Designing an antibody Fv against a streptococcal nucleotidyltransferase

An arginine on a helix, near a cluster of lysines and tyrosines, marks this site on a putative nucleotidyltransferase from Streptococcus. All structures and binding effects here are model predictions, so experiments might show otherwise.

Target sequence: MLHHYLNTARTQMNKYLSGDKVKPKKYFYALRPILACRWIEKYHSIPPILFDDLVKELLPDEMKEHVSRLLDIKINSPEGMEIEPIKPIQDYILDNIQELDAYIQNVTEEKKEWETLNQFFLEELGHD

Starting Fv: VH: QVQLQQWGAGLLKPSETLSLTCGVYGEFYSDDSWSWVRQPPGKRLEWIGEIFNKKNTEYHPSLKSRVTISLDMSKNQFSLNLTSVTAADTAVYFCARVDDDLDQAFDPWGQGTLVTVSS VL: DIQMTQSPSFVSASVGDRVTITCRASQGIFDELAWYQQKPGKAPKLVIYAADNLQSGVPSRFSGSGSGTEFTLTISSLQPEDFATYYCQHVGPYPSFGQGTKLEIK

Computed backbone of the complex, before any changes:
């Protein structure tokens, strides 16, 4: 679950959000999976479908005004319109990708350690 | 307004390299990606990879060690190379545009090329 | 990997019938889903993008719905040219396709 959402956010960032101009909707395509990851990290459950529910629960207060302005731009702009990158949102996305990558690595290593121990114990029991 | 036509050799022996080319006719859009997909006989479509931003590539992990997708902007063509083929690589191969305005759906597609790898 | 599962695998129907095909994703994919029509010996043709948007040139009898993990393609009144195999697709980060639903004339 987490690995897919993180890869989705990374792909949106690499393909559409790294240039001189960006489409506003691509920010939401990167933010949705990031907030889905934060939901799983915090609650260990299936994220809600609606972006608003993710934002209300997980988006930091200092980011809410930036995302609200982005939504206004998206709603009031022609489809396909490009804007200058919004640095606070760029930084938030990049920081979260880095932090979530570290989190997923840590969780994977812990699971691998438990699987190694379980395999060892199963082999000891199977000596019958 | 974009049309894709593809060509390349359709009969290979094991260990050979599959090489296909897709010609793009009409307008190139900077936001689009260019993809290869295959369909083994009677099976589902299987994404191979894509090239975007003129040089960046992503490949399906199961094929990454054997696949290269490249773009020739001077000819408006992109290509697929798949090395060390086996009978499991027998499929119809399609090129496709990944259209950013259609939220990354694939449209249009090339006409398809049946590639058969003899056993 | 996102696994896409279609149901039913096969539909036998008559011209004029209403048909609904379901696609289920192994985890939430928001609205990142497309529907394709494929006839024998032909390339797939885009029908629906972003779950519910009708592609240009596709008849209005086709519609899509859903979000998250469950999606549907509906043909409100089948026509002879609609008999084909239909695939759903998660568009990425690496795309994956459903196994297909073959729609045949009864």
């Amino acid at each position: 679950m987490l690995h897919h959402y993180l890869n989705t956010a990374r792909t949106q960032m690499n393909k559409y959000l790294s240039g001189d101009k960006v489409k506003p909707k691509k920010y939401f395509y990167a933010l949705r999976p990031i907030l889905a990851c934060r939901w799983i990290e915090k609650y260990h459950s299936i994220p809600p479908i609606l972006f608003d529910d993710l934002v209300k629960e997980l988006l930091p207060d200092e980011m809410k005004e930036h995302v609200s302005r982005l939504l206004d731009i998206k709603i009031n702009s022609p489809e396909g319109m490009e804007i200058e990158p919004i640095k606070p949102i760029q930084d938030y996305i990049l920081d979260n990708i880095q932090e979530l990558d570290a989190y997923i690595q840590n969780v994977t290593e812990e699971k691998k350690e438990w699987e190694t121990l379980n395999q060892f114990f199963l082999e000891e029991l199977g000596h019958d | 307004q974009v049309q894709l036509q593809q060509w390349g050799a359709g009969l290979l022996k094991p260990s050979e390299t599959l090489s296909l080319t897709c010609g793009v006719y009409g307008e190139f859009y900077s936001d689009d990606s260019w993809s290869w997909v295959r369909q083994p006989p009677g099976k589902r479509l299987e994404w191979i990879g894509e090239i975007f931003n003129k040089k960046n590539t992503e490949y399906h992990p199961s094929l990454k060690s054997r696949v290269t997708i490249s773009l020739d902007m001077s000819k408006n063509q992109f290509s697929l190379n798949l090395t060390s083929v086996t009978a499991a690589d027998t499929a119809v191969y399609f090129c496709a545009r990944v259209d950013d305005d259609l939220d990354q759906a694939f449209d249009p597609w090339g006409q398809g090329t049946l590639v058969t790898v003899s056993s | 990997d996102i696994q896409m599962t279609q149901s039913p695998s096969f539909v036998s129907a008559s011209v004029g019938d209403r048909v609904t095909i379901t696609c289920r994703a192994s985890q939430g994919i928001f609205d990142e889903l497309a529907w394709y029509q494929q006839k024998p010996g032909k390339a797939p043709k885009l029908v629906i993008y972003a779950a519910d948007n009708l592609q240009s040139g596709v008849p209005s009898r086709f519609s899509g719905s859903g979000s998250g993990t469950e999606f549907t393609l509906t043909i409100s009144s089948l026509q002879p040219e609609d008999f084909a195999t239909y695939y759903c697709q998660h568009v990425g980060p690496y795309p994956s396709f459903g196994q297909g639903t073959k729609l045949e004339i009864k």

Numbering runs sequentially along each chain, without an antibody scheme. Binder residues are marked VH or VL, and unmarked residues are the target's. Each step modifies the parent, the best design so far.

Problem 1. VH p.Phe52Met, VH p.Asp101Glu and VL p.Phe30Thr alter, respectively, packing against Lys15, a salt bridge to Lys23, and a ring lying against Tyr5, Arg32 and Pro33. Is binding unaffected?

Solution. No, predicted binding drops sharply, and the parent stays. No reliable pose emerges; threonine may be too small to replace the ring.

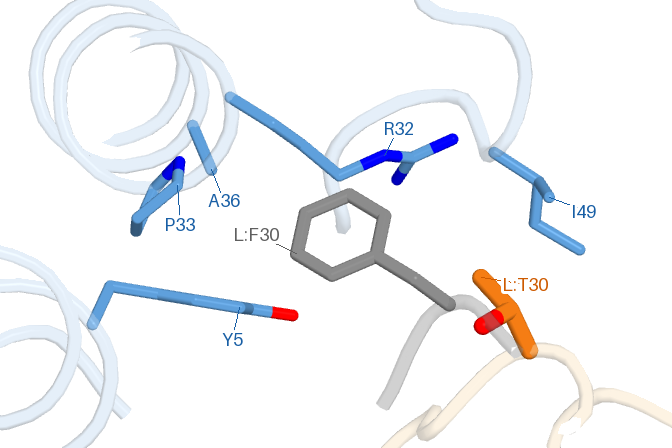
VL p.Phe30Thr near Tyr5, Arg32 and Pro33, with the old side chain gray, the new one orange and target residues blue. Each close-up shows one of several predicted models, with close polar atoms joined by dashes; the discussion ignores those that don't recur across predictions.

Problem 2. VH p.Asn53His changes a residue grazing Asn14 and Lys15, VL p.Phe30Tyr the ring against Arg32, and VL p.Pro93Phe a contact with Asn7, Thr8 and Thr11. How does affinity change?

Solution. Predicted affinity falls steeply. VH His53 hydrogen-bonds to the Lys15 backbone, but VL Tyr30 trades Tyr5 and Pro33 for Ile49, VL Phe93 leaves both threonines, and VL Glu32 loses its Arg32 salt bridge. Added bulk may displace VL.

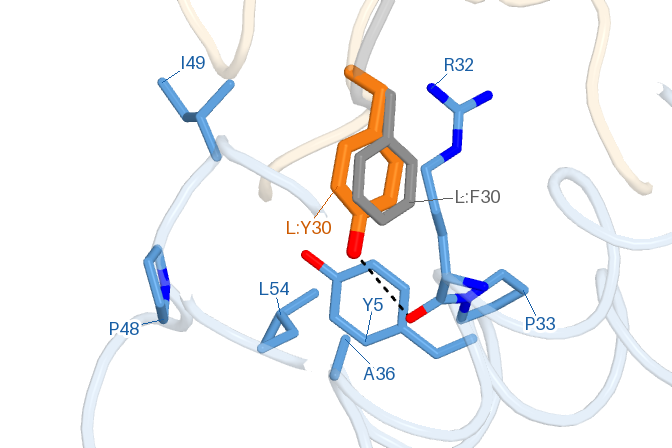
VL p.Phe30Tyr near Arg32 and Ile49.

Problem 3. VH p.Asp31Ser removes an acid paired with Lys23 but close to Glu82, and VH p.Phe52Glu replaces the ring against Lys15. Would this hurt the binder's grip?

Solution. Yes, modelled binding weakens greatly. VH Ser31 only brushes Tyr16, and VH Glu52 touches Lys15 without forming a salt bridge. Losing both an ion pair and an aromatic face may be responsible.

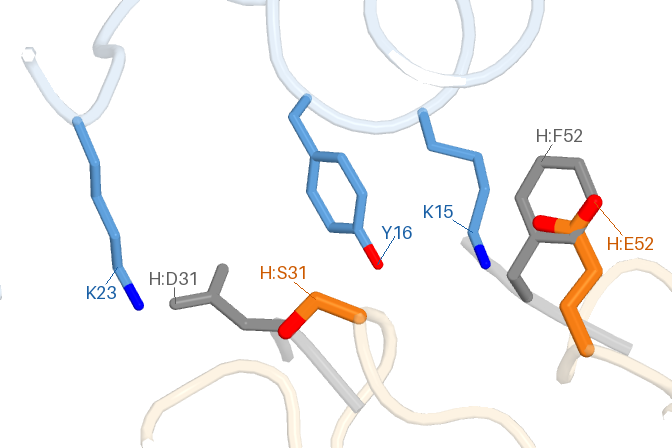
VH p.Asp31Ser and VH p.Phe52Glu near Lys15, Tyr16 and Lys23.

Problem 4. VH p.Asn53Lys sits beside Lys15, VH p.Asp100Glu lengthens the acid bridging Lys23 and Lys26, VL p.Gln27Ala trims a contact with Met1 and His4, and VL p.Glu32Arg replaces a partner of Arg32. Does the binder stick better?

Solution. No, predicted binding is far worse, with no dependable pose. The new positive charges plausibly repel this basic site.

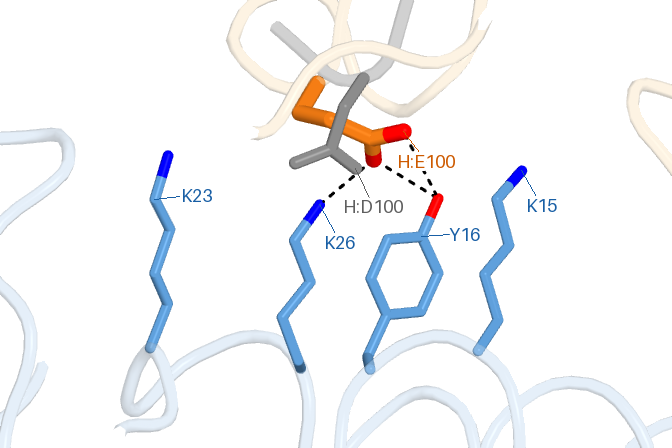
VH p.Asp100Glu near Lys23 and Lys26.

Problem 5. VH p.Ser33Trp and VH p.Glu50Tyr replace polar partners of Lys15, while VH p.Asp100Phe replaces the acid bridging Lys23 and Lys26. Is binding better or worse than the parent's?

Solution. Much worse, by prediction. The placement is uncertain, but aromatic rings cannot supply the lost salt bridges and may crowd the lysines.

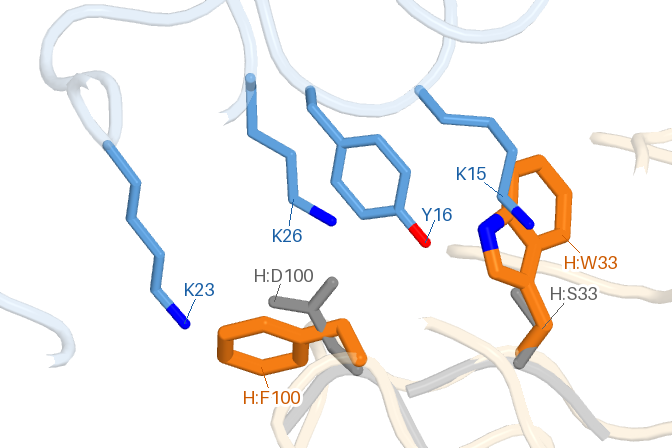
VH p.Asp100Phe and VH p.Ser33Trp near Lys15 and Lys23, laid onto the parent's pose.

Problem 6. VH p.Ser33Ala removes a hydrogen bond to Lys15, VH p.Asn53Ser shortens another Lys15 neighbour, VL p.Phe30Gly deletes the ring against Arg32, and VL p.Gly92Phe adds one beside His4 and Thr8. Is the interface damaged?

Solution. Yes, computed binding suffers badly. No clear pose results, so a cavity at VL 30 or crowding at VL 92 remains conjecture.

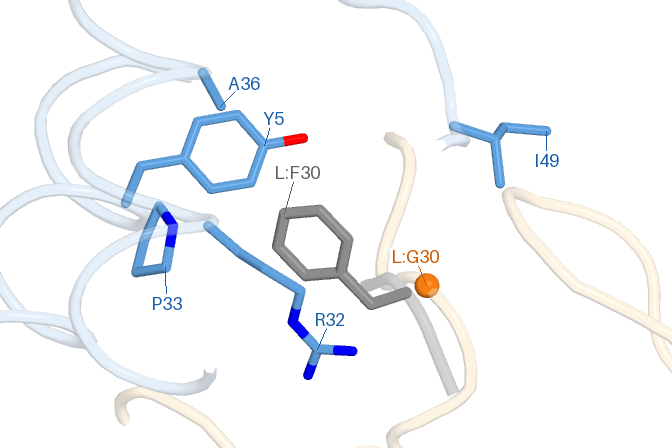
VL p.Phe30Gly near Tyr5 and Arg32, laid onto the parent's pose.

Problem 7. VH p.Asn53Ser, at the fringe of Asn14 and Lys15, accompanies VL p.Phe30Ala, at the contact with Tyr5, Arg32 and Pro33. Is it true that binding is unchanged?

Solution. No, it is predicted to drop greatly, without a settled pose. The missing ring is the likelier cause, though neither substitution is tested alone.

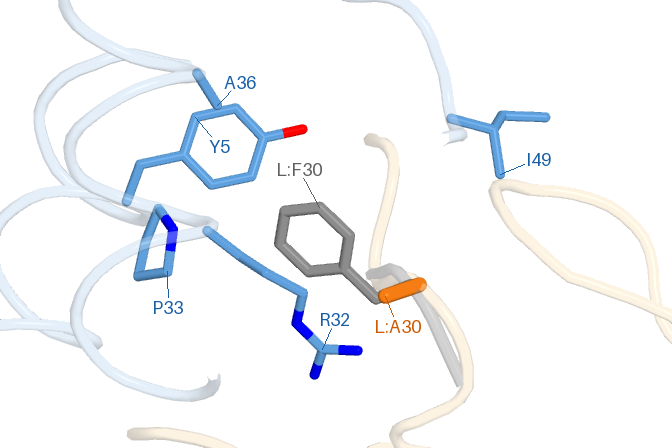
VL p.Phe30Ala near Arg32 and Pro33, laid onto the parent's pose.

Problem 8. VH p.Ser33Asp and VH p.Phe52Tyr change Lys15 partners, VL p.Ile29Tyr a residue skimming His4, and VL p.Pro93His the contact with Asn7, Thr8 and Thr11. What happens to affinity?

Solution. Expected affinity is far lower. With no trustworthy pose, contacts cannot say why.

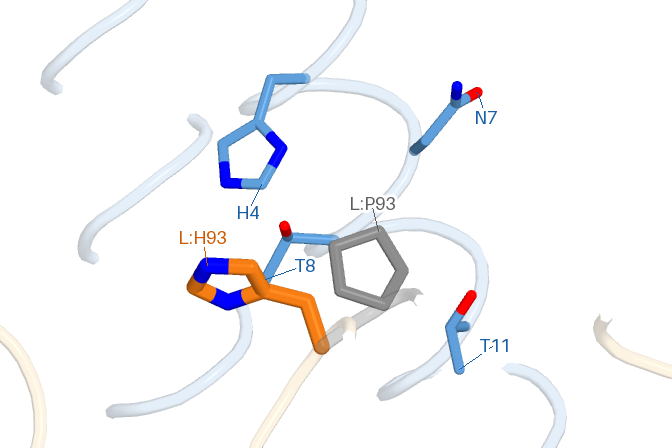
VL p.Pro93His near Asn7, Thr8 and Thr11.

Problem 9. VH p.Asp31Glu lengthens an acid paired with Lys23, and VL p.Phe30Ile replaces the ring against Arg32. Would the grip suffer?

Solution. Yes, severely in the model, which finds no convincing pose. Hydrophobicity alone may not suffice at VL 30.

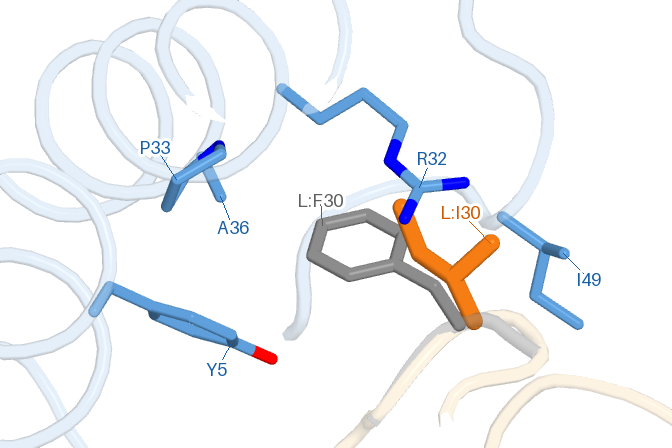
VL p.Phe30Ile near Tyr5 and Arg32, laid onto the parent's pose.

Problem 10. VH p.Phe52Tyr adds a hydroxyl to the ring against Lys15, and VL p.Pro93Ala shrinks the residue against Asn7, Thr8 and Thr11. Does the binder hold more tightly?

Solution. Yes, predicted binding improves, and this becomes the parent. VH Tyr52 keeps Lys15, and VL Ala93 keeps both threonines. VH Gln104 gains a hydrogen bond to Gln12 and the VH Asp100 backbone one to Lys26, although VL Phe30 leaves Tyr5 and Pro33. Removing a rigid proline may let the loops resettle.

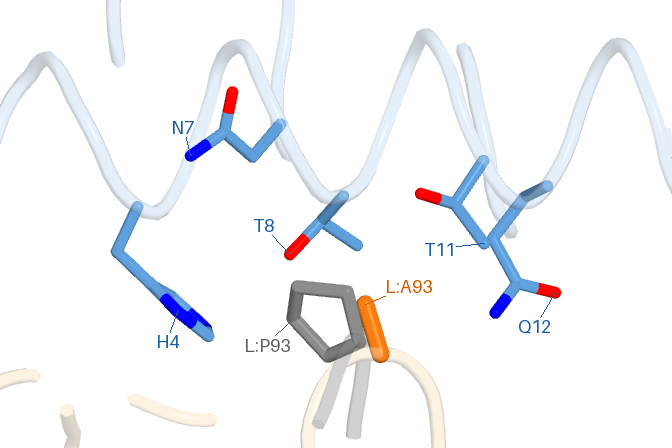
VL p.Pro93Ala near Thr8, Thr11 and Gln12.

Problem 11. VH p.Phe28Ser changes a residue without steady contact, VH p.Gln104Asp one touching Gln12, Tyr16 and Tyr29, and VL p.Gly92Gln one grazing Gln12. Is binding stronger or weaker?

Solution. Stronger, by prediction, and all three are carried forward. VH Asp104 hydrogen-bonds to Gln12 and Tyr16 and pairs with Lys26. VL Gln92 hydrogen-bonds to His4 and rests against Thr8. Another acid probably suits the lysines, while glutamine fills space that glycine leaves open.

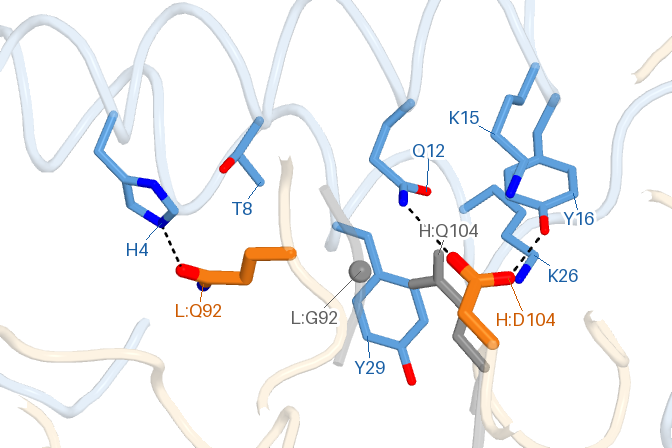
VH p.Gln104Asp and VL p.Gly92Gln near His4, Gln12, Tyr16 and Lys26.

Problem 12. VH p.Asp103Ala replaces the acid engaging Lys25 and Tyr29, and VH p.Asp104Pro the one engaging Gln12, Tyr16 and Lys26. Does this damage the interface?

Solution. Yes, modelled binding declines. VH Ala103 still touches Tyr29, but VH Pro104 makes little contact. The lost salt bridges and hydrogen bonds likely explain the result.

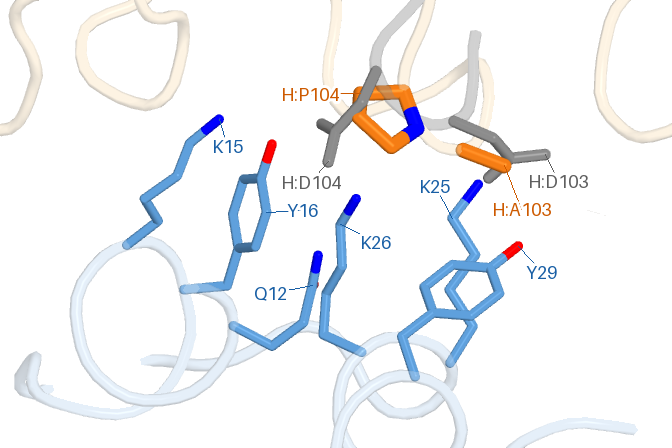
VH p.Asp103Ala and VH p.Asp104Pro near Lys25, Lys26 and Tyr29.

Problem 13. VL p.Gln27Thr alters a contact with Met1 and His4, VL p.Gly28Arg a backbone partner of Tyr5, VL p.Gln92Asn a contact with His4 and Thr8, and VL p.Tyr94Gln one with Asn7. Is binding unaffected?

Solution. No, predicted binding drops. VL Arg28 reaches Ile46 and Ile49, and VL Asn92 bonds to Gln12, but hydrogen bonds to Met1, His4, Tyr5 and Thr8 disappear. The hold on the target's first helix probably loosens.

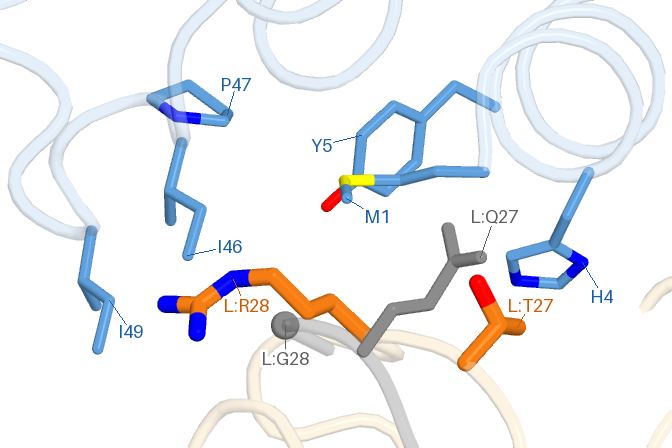
VL p.Gly28Arg and VL p.Gln27Thr near Met1, His4 and Ile49.

Problem 14. VH p.Asn53Gly removes a side chain now hydrogen-bonded to the Asn14 and Lys15 backbone, and VL p.Phe30Val replaces the ring now against Arg32 and Leu54. How does affinity respond?

Solution. Computed affinity plunges. VH Gly53 has no lasting contact and VL Val30 scarcely reaches Arg32, so both losses may contribute.

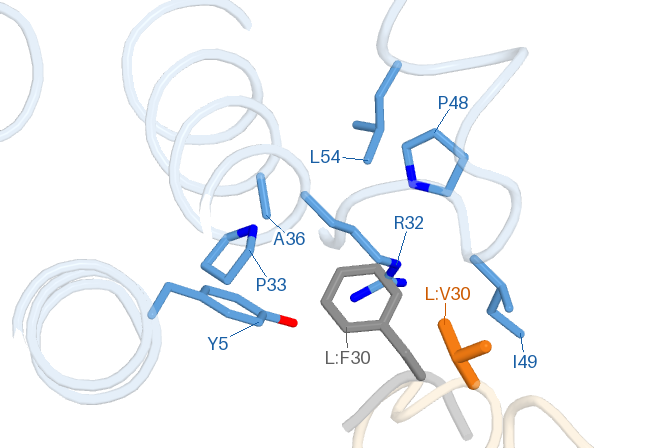
VL p.Phe30Val near Arg32 and Leu54.

Problem 15. VH p.Tyr52Phe takes the hydroxyl off the ring against Asn14 and Lys15, and VH p.Asn56Lys changes a residue without steady contact. Would this weaken the grip?

Solution. No, predicted binding holds about steady, and the parent stays. VH Phe52 keeps both contacts, while VH Lys56 merely brushes Asn14 and Ser18. The ring seems to matter more than its hydroxyl.

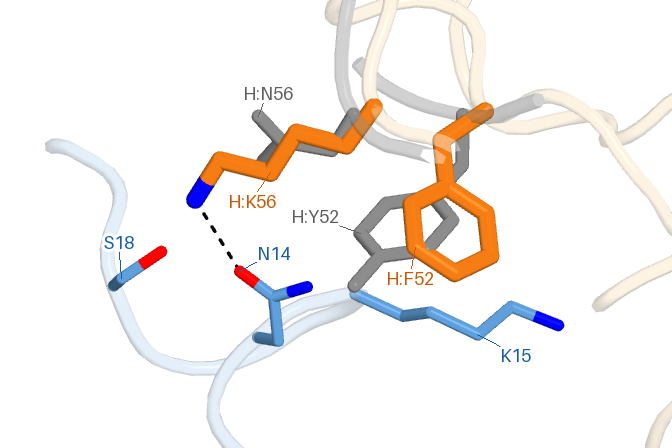
VH p.Tyr52Phe and VH p.Asn56Lys near Asn14, Lys15 and Ser18.

Problem 16. VH p.Asn56Leu, VH p.Glu58Gln and VL p.Val91Thr change residues lacking steady contacts, while VL p.Gln27Met replaces a partner of Met1 and His4. Does the binder stick better?

Solution. Yes, modelled binding improves, and all four enter the parent. VL Met27 gives up a hydrogen bond to Met1 but adds packing against Tyr5, and VH Gln58 hydrogen-bonds to Thr11. These are the likeliest contributors, since the other two make little or no contact.

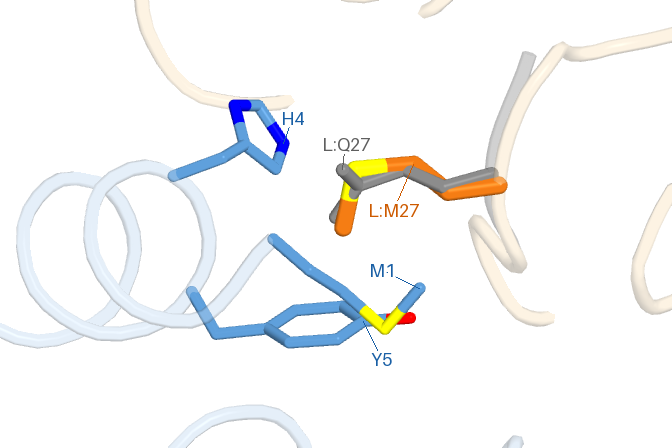
VL p.Gln27Met near Met1, His4 and Tyr5.

Problem 17. VH p.Ser33Gln changes a residue grazing Lys15, VH p.Asp100Thr a partner of Tyr16, Lys23 and Lys26, VL p.Phe30Gln the ring against Arg32 and Leu54, and VL p.Tyr94Ala the ring against Asn7. Is binding better or worse?

Solution. Far worse, by prediction. VH Gln33 gains hydrogen bonds to Lys15 and Tyr16, but VH Thr100 loses both lysines, VL Gln30 loses Leu54, and VL Ala94 loses Asn7. The new polar contacts apparently cannot compensate.

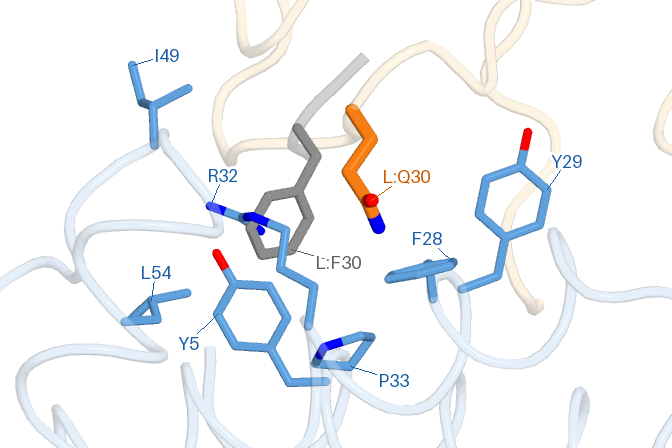
VL p.Phe30Gln near Arg32 and Leu54.

The best design comes from step 16 and is predicted to bind far better than the start. In VH it carries p.Phe28Ser, p.Phe52Tyr, p.Asn56Leu, p.Glu58Gln and p.Gln104Asp, and in VL p.Gln27Met, p.Val91Thr, p.Gly92Gln and p.Pro93Ala.

Final Fv: VH: QVQLQQWGAGLLKPSETLSLTCGVYGESYSDDSWSWVRQPPGKRLEWIGEIYNKKLTQYHPSLKSRVTISLDMSKNQFSLNLTSVTAADTAVYFCARVDDDLDDAFDPWGQGTLVTVSS VL: DIQMTQSPSFVSASVGDRVTITCRASMGIFDELAWYQQKPGKAPKLVIYAADNLQSGVPSRFSGSGSGTEFTLTISSLQPEDFATYYCQHTQAYPSFGQGTKLEIK

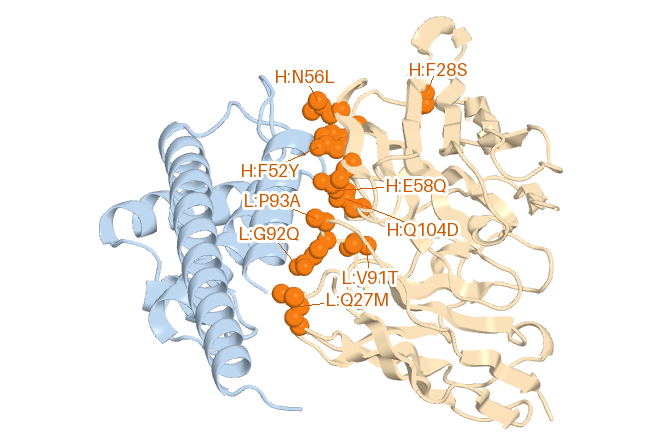
The final complex, with the target pale blue, the binder pale orange and side chains that differ from the start as orange spheres.

The predictions favor acids facing this target's positive charges: VH Glu50 and VH Asp104 at Lys15, VH Asp100 and VH Asp101 at Lys23, VH Asp103 at Lys25, and VL Asp31 and VL Glu32 at Arg32. They also favor phenylalanine at VL 30 against Arg32, phenylalanine or tyrosine at VH 52 against Lys15, and asparagine at VH 53 for the nearby backbone. Along the first helix, the preferred combination is methionine at VL 27, glutamines at VL 92 and VH 58, a small alanine at VL 93 and tyrosine at VL 94.

They disfavor removing the VH CDR3 acids, placing positive charge against the basic residues, and adding bulk at VL 93. Every variant replacing VL Phe30 is predicted to bind far worse, although each also carries other substitutions, so that residue's individual importance remains an inference.